# A nanobody interface with an anti-sigma factor antagonist

The target was an anti-sigma factor antagonist from the Terrabacteria group. Its site was a largely helical surface bearing nonpolar, polar and charged side chains.

Target sequence: MAEATATFDVRRKGTAGVVDIQGDVTAGSEEVLMNAYESTGDITAVILNFTGLSYMNSGGIGLLVTLLVRARRRSQRLLAYGLSEHYRQIFELTRLDEAIGIHDTEQDALAATGAA

Starting nanobody: EVQLVESGGGVVQPGGSLRLSCAASGFTDDFEFEAWYRQAAGIERELIASIIFDVFELYVDSVKGRFTISRDNSENTMYLQMNSLRAEDTGLYYCARIELSDPPDKYWGQGTLVTVSS

The predicted pose of the binder on its target:
Amino acid sequence: MAEATATFDVRRKGTAGVVDIQGDVTAGSEEVLMNAYESTGDITAVILNFTGLSYMNSGGIGLLVTLLVRARRRSQRLLAYGLSEHYRQIFELTRLDEAIGIHDTEQDALAATGAA
Amino acid sequence: EVQLVESGGGVVQPGGSLRLSCAASGFTDDFEFEAWYRQAAGIERELIASIIFDVFELYVDSVKGRFTISRDNSENTMYLQMNSLRAEDTGLYYCARIELSDPPDKYWGQGTLVTVSS
Repeated sequence: MAEATATFDVRRKGTAGVVDIQGDVTAGSEEVLMNAYESTGDITAVILNFTGLSYMNSGGIGLLVTLLVRARRRSQRLLAYGLSEHYRQIFELTRLDEAIGIHDTEQDALAATGAA
Repeated sequence: EVQLVESGGGVVQPGGSLRLSCAASGFTDDFEFEAWYRQAAGIERELIASIIFDVFELYVDSVKGRFTISRDNSENTMYLQMNSLRAEDTGLYYCARIELSDPPDKYWGQGTLVTVSS
């Protein structure tokens, strides 16, 4: 089986950009993820939707950390929803949940961006 | 066999400095999450600092501005620079590493003792 990469589809919600993730996120996903991120334009928050995630390895988590660093340089918040229990545990063990706002739903994540 | 070895602990006066080292060997995973914990007498281990992929550092409030975590990738060694030490910093200091396998695993060193006393 070929090492398929994820797809990243961007939706604008006011000053937030929602990135819909489908498939497997690995180190090979870097170009597509960063292009999607850059397509969000002038936003204050990036919301990652993991409900379509099939699999994410350590290389994929490394890309999320790279994205976090880039977003912070631009004073953008990074939030996420739709993580399975397995990936929530990884975020807790690594303390990434202290840097990436973890929410249950898109609505919760949007409210946290300060739009409420 | 994976192994974490702490060193650099010792006795120091209040206001002094120490540099702890954590040498890692036997790990094959590319992911780098590493942390320092400390354990004072009578309490459970507490996280004090972590470094993720050598680019993202987290500190608890009690050590912010005094402690600096860093990494030397060529030596596969993590450091904790501890400045302005206080008596309450006395304890056993552990390094830890998380291997992001499925399921994830956490590895611990044996600890190095830091005593801050006048």

Numbering is sequential along each chain and follows no antibody scheme. All structures and outcomes were computed, and none was tested experimentally. Each variant was compared with its parent, the best design so far, which was kept unless a replacement is stated.

## CDR1 and CDR2 side chains

Applied to the starting binder, F56→Q was predicted to be detrimental to binding. In CDR2, F56 had rested against target V65, L68, R72 and A99. The variant could not be placed reliably, perhaps because a polar amide suited this mostly nonpolar patch poorly.

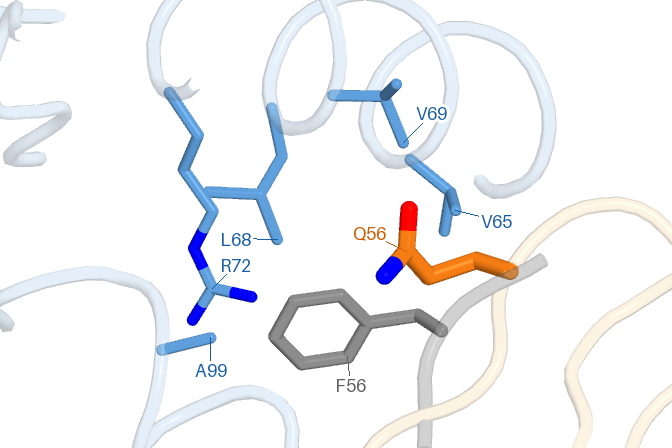
F56→Q near target V65, L68, R72 and A99, with the old side chain gray, the new one orange and target residues blue. Only one of the repeated predictions is pictured each time, with dashes for its possible hydrogen bonds; the text goes by what most predictions agree on, which may be fewer bonds.

For the variant combining F31→Y and L58→N, modelled binding was weaker than the parent's. F31 in CDR1 had touched target S58, I61 and T94, and L58 in CDR2 had met target R95. Both mutations added polarity, but their effects were inseparable and the binding geometry was uncertain.

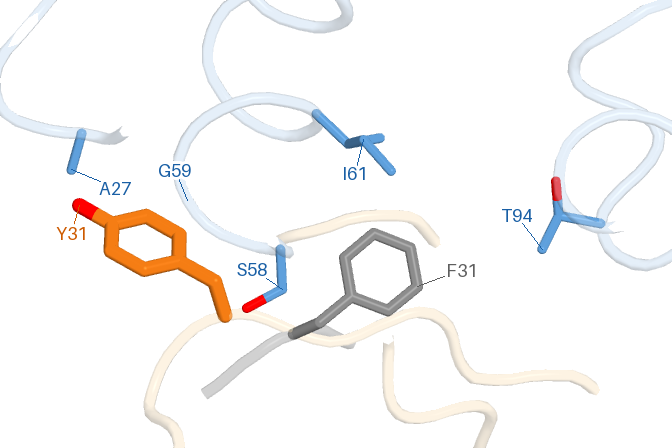
F31→Y near target S58, I61 and T94.

F56→D greatly weakened predicted binding. No dependable complex emerged. Aspartate could in principle pair with target R72, but losing the ring and placing a charge beside target V65 and L68 probably cost more.

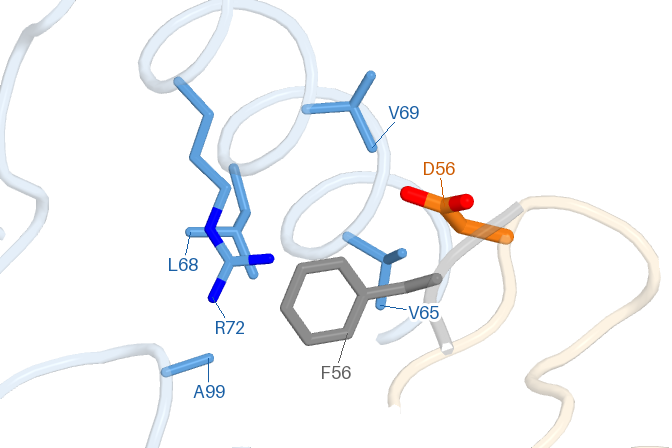
F56→D near target V65, L68, R72 and A99.

In CDR1, F33→H was predicted to harm binding. Phenylalanine had lain against target T94. The smaller, more polar histidine may have covered it less well, although the variant's placement was unresolved.

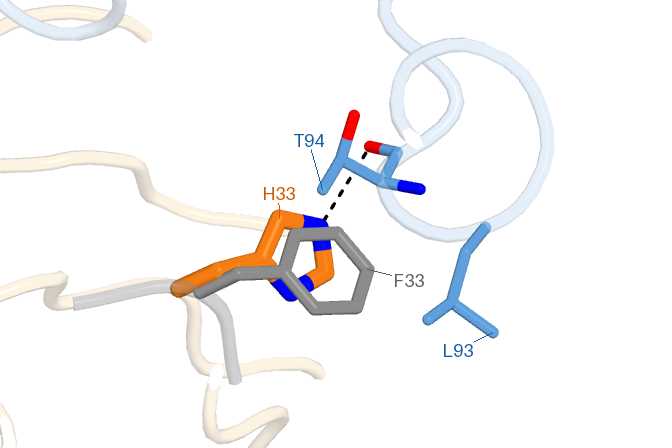
F33→H near target L93 and T94.

With F56→Y and the CDR3 mutation S101→D, computed binding was stronger, and this variant became the parent. Tyrosine kept the ring against target L68, R72 and A99, exchanged V65 for V69, and hydrogen-bonded to R72. Binder S101 had only grazed target H86, whereas D101 hydrogen-bonded to target S58, as binder E32 now did. Binder V55 gained some packing, while F31, I98 and L100 lost some. The hydrogen bonds may have helped, but neither mutation was tested alone.

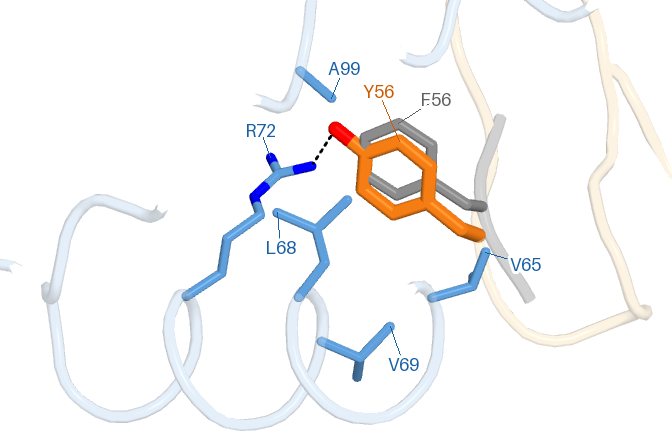
F56→Y near target L68, V69, R72 and A99.

Together, F31→P and I52→L strengthened predicted binding, and both were carried forward. Binder position 31 had no persistent contact in either parent or variant. In CDR2, leucine retained isoleucine's contacts with target V65 and L96 and added T94, while binder V55 and Y56 loosened from target V65 and V69, respectively. Leucine's different branching or proline's stiffening of the loop could have contributed.

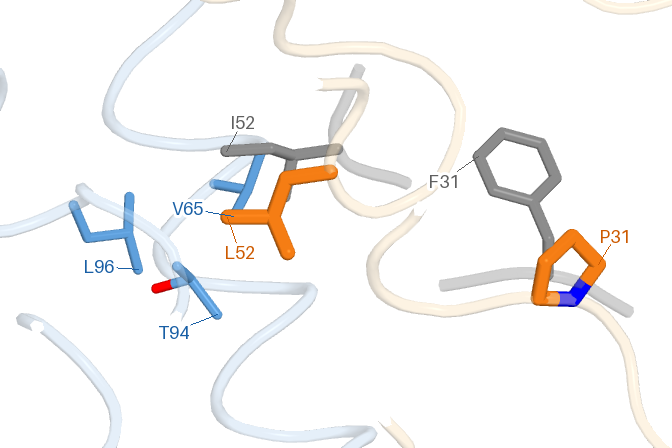
I52→L and F31→P with target V65, T94 and L96.

## CDR2 near target V65 and R95

The pair V55→Y and L58→D was predicted to be neutral for binding. Valine had scarcely reached target V65, whereas tyrosine packed against it and hydrogen-bonded to target T66. Aspartate replaced leucine's packing on target R95 and E98 with a salt bridge to R95, and binder Y56 lost target A99. Lost packing and the cost of stripping water from polar groups may have offset the new bonds.

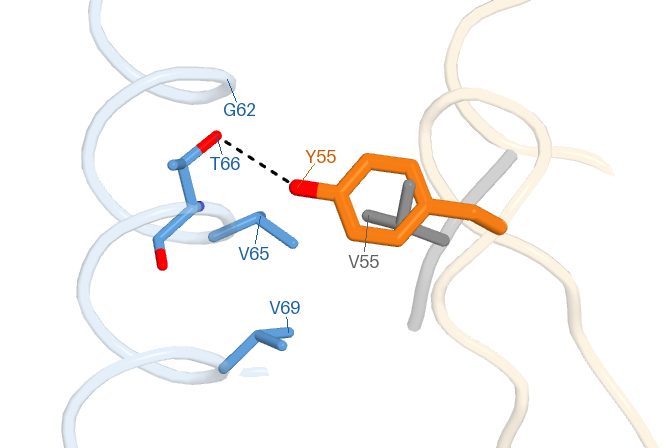
V55→Y near target V65, T66 and V69.

The V55→L variant bound more strongly than the parent in the model and replaced it. The longer side chain turned a marginal contact with target V65 into packing against V65 and T66, a possible source of the gain.

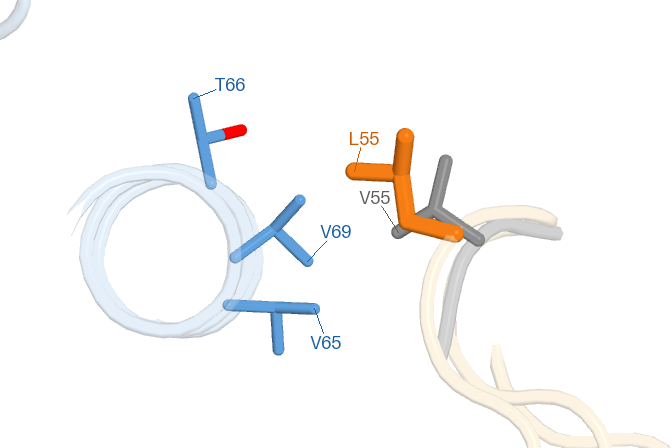
V55→L near target V65, T66 and V69.

## Contacts along target I90 to E98

L100→H in CDR3 sharply weakened predicted binding. Leucine had contacted target I61 and T94, and the variant had no well-defined bound arrangement. A rigid, polar ring probably fitted this spot less well than an aliphatic chain.

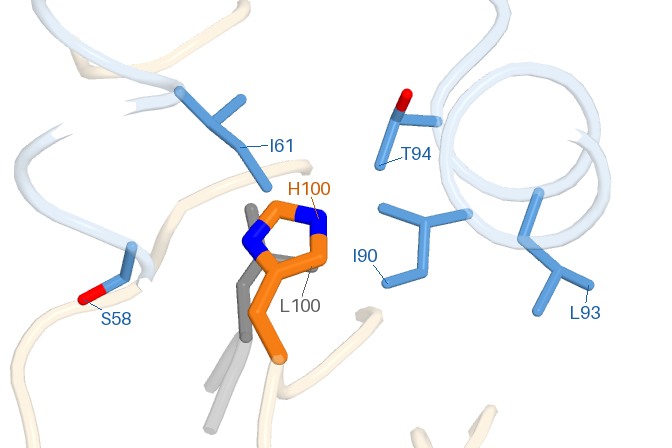
L100→H near target I61, I90 and T94.

L58→Y was predicted to be highly beneficial for binding and was retained. In this parent, leucine packed only against target R95, while tyrosine also reached E98. Binder Y56 gained packing on target R95 and L96 and a hydrogen bond to the R95 backbone, although binder F53 lost target V65. A broad ring can lie along the long side chains of arginine and glutamate, and this, with the neighboring tyrosine's new contacts, plausibly explained the gain.

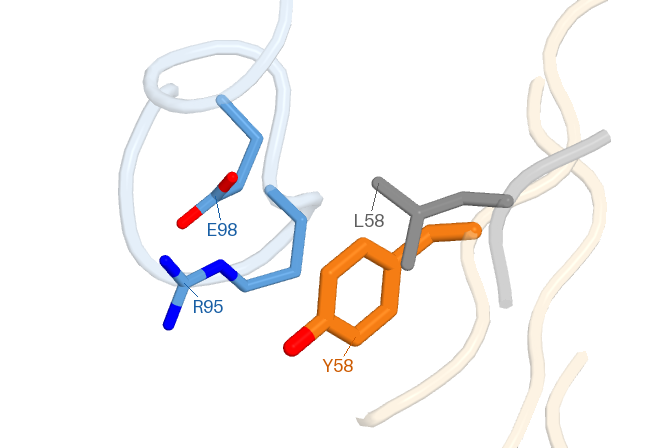
L58→Y near target R95 and E98.

For P104→I in CDR3, computed binding was on par with the parent's. Both nonpolar residues lay against target I90 and L93, and added packing between binder D101 and target S58 brought no evident benefit.

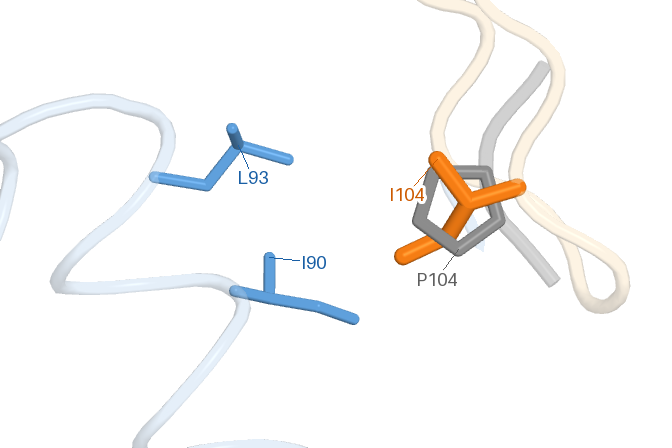
P104→I near target I90 and L93.

## The surface around target I61, V65 and T94

Combining F33→W with L52→G greatly weakened modelled binding. F33 had met target T94, and L52 had spanned target V65, T94 and L96. The variant could not be positioned with confidence. Tryptophan may have crowded the interface, or glycine may have left a cavity and loosened CDR2.

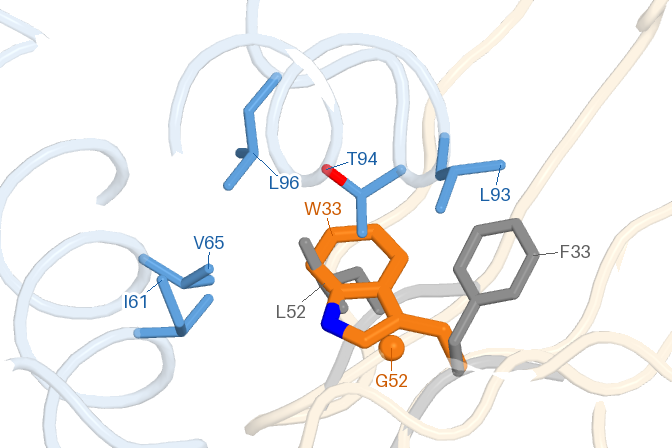
F33→W and L52→G near target V65, T94 and L96.

Applied together, F53→T and L100→Y were predicted to be strongly detrimental. F53 in CDR2 had covered target S58, I61 and G62, whereas threonine only brushed G62 and V65. Tyrosine met target S58 in place of leucine's partners, I61 and T94. Binder E32 traded its hydrogen bond to target S58 for packing, and binder L52 gained target I61. Lost nonpolar coverage at either mutated position could have caused the decline.

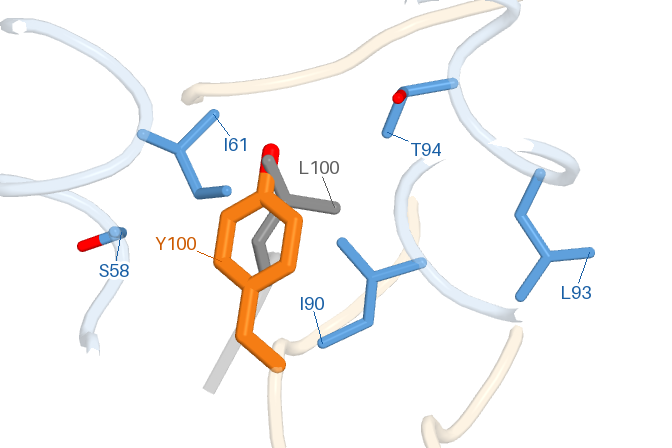
L100→Y near target S58, I61 and T94.

## Along the CDR2 loop

For L55→A, predicted binding was comparable to the parent's. Leucine had by now settled against target V65 and V69, which alanine hardly reached. This packing therefore appeared dispensable here, and the contacts did not explain why leucine had helped earlier.

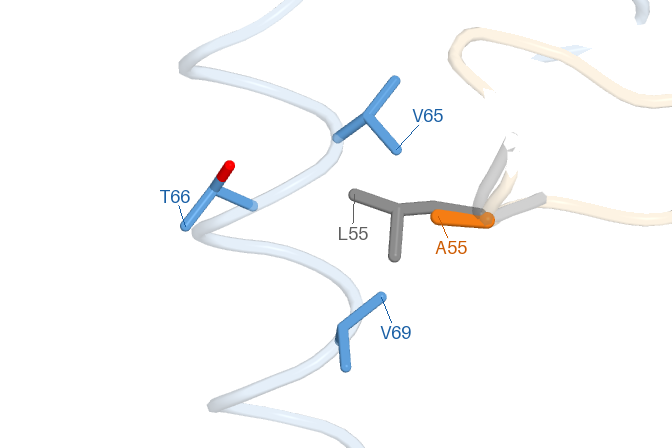
L55→A near target V65, T66 and V69.

L55→I with I98→F left computed binding essentially unchanged. Isoleucine kept target V65 but lost V69. In CDR3, phenylalanine met target L93 just as I98 had, and binder K106 also reached L93, without apparent net benefit.

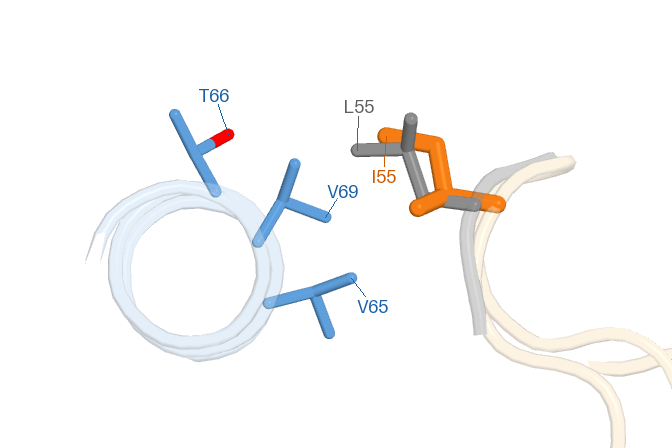
L55→I near target V65, T66 and V69.

E57→T was predicted to be neutral for binding. Neither side chain engaged the target consistently, which probably explained why removing the charge mattered little.

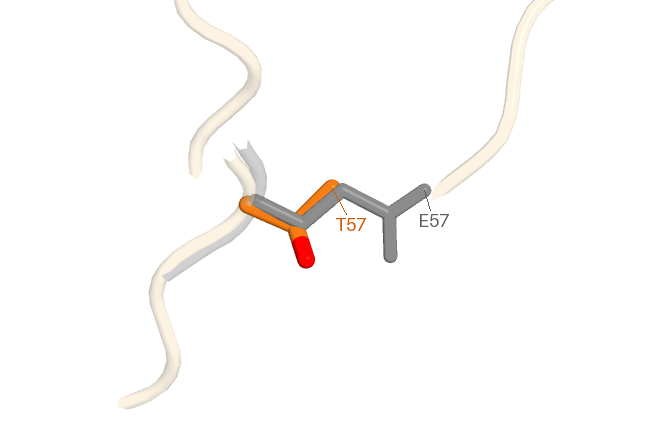
E57→T, with no target residue close enough to be drawn.

For the L52→D variant, modelled binding was far weaker than the parent's. No reliable bound structure was obtained. Leucine had sat among target V65, T94 and L96, where a carboxylate would probably shed water without finding a compensating charge.

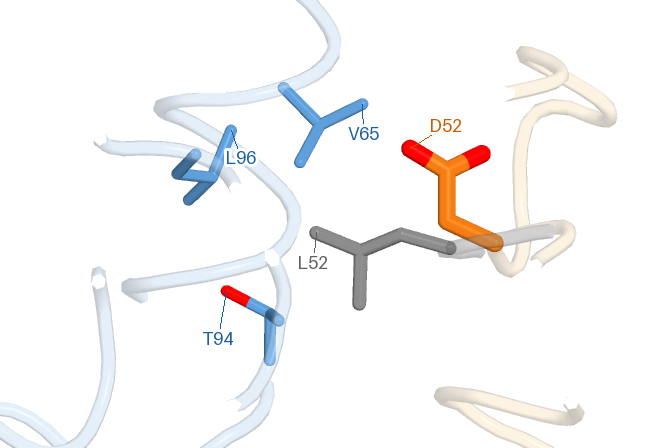
L52→D laid onto the parent's pose, near target V65, T94 and L96.

F53→R weakened predicted binding. Of phenylalanine's contacts with target S58, I61 and G62, arginine kept only G62. A flexible, charged chain was probably a poor substitute for a flat ring on this shallow helical surface.

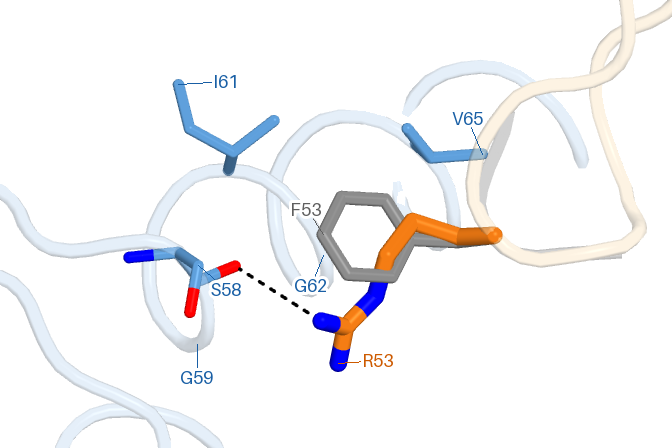
F53→R near target S58, I61 and G62.

## The whole interface

The best design was the one produced by L58→Y, carrying F31→P, I52→L, V55→L, F56→Y, L58→Y and S101→D. Its interface was modelled with confidence, and its predicted binding was far better than the starting nanobody's.

Final nanobody: EVQLVESGGGVVQPGGSLRLSCAASGFTDDPEFEAWYRQAAGIERELIASILFDLYEYYVDSVKGRFTISRDNSENTMYLQMNSLRAEDTGLYYCARIELDDPPDKYWGQGTLVTVSS

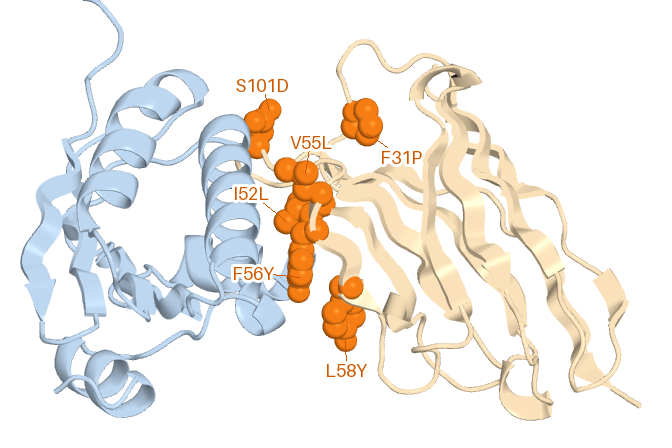
The final complex, with the target pale blue, the binder pale orange and side chains that differ from the start as orange spheres.

Against this target, the predictions favored nonpolar and aromatic packing led by CDR2. The preferred binder residues were leucine at 52 against target V65, T94 and L96, phenylalanine at 53 over target I61 and G62, an aromatic ring at 56 beside target L68 and A99, and tyrosine at 58 along target R95 and E98. Outside CDR2, they favored keeping binder F33 on target T94 and the aliphatic L100 on target I61 and T94.

Binder positions 55, 57, 98 and 104 tolerated the substitutions tried, and extra hydrogen bonds or a salt bridge did not guarantee improvement. The predictions disfavored small or charged replacements at binder positions 52 and 53, though the small ones were tested only alongside other mutations. They also disfavored histidine at 33 or 100 and exchanging the ring at 56 for an amide or, especially, an acid.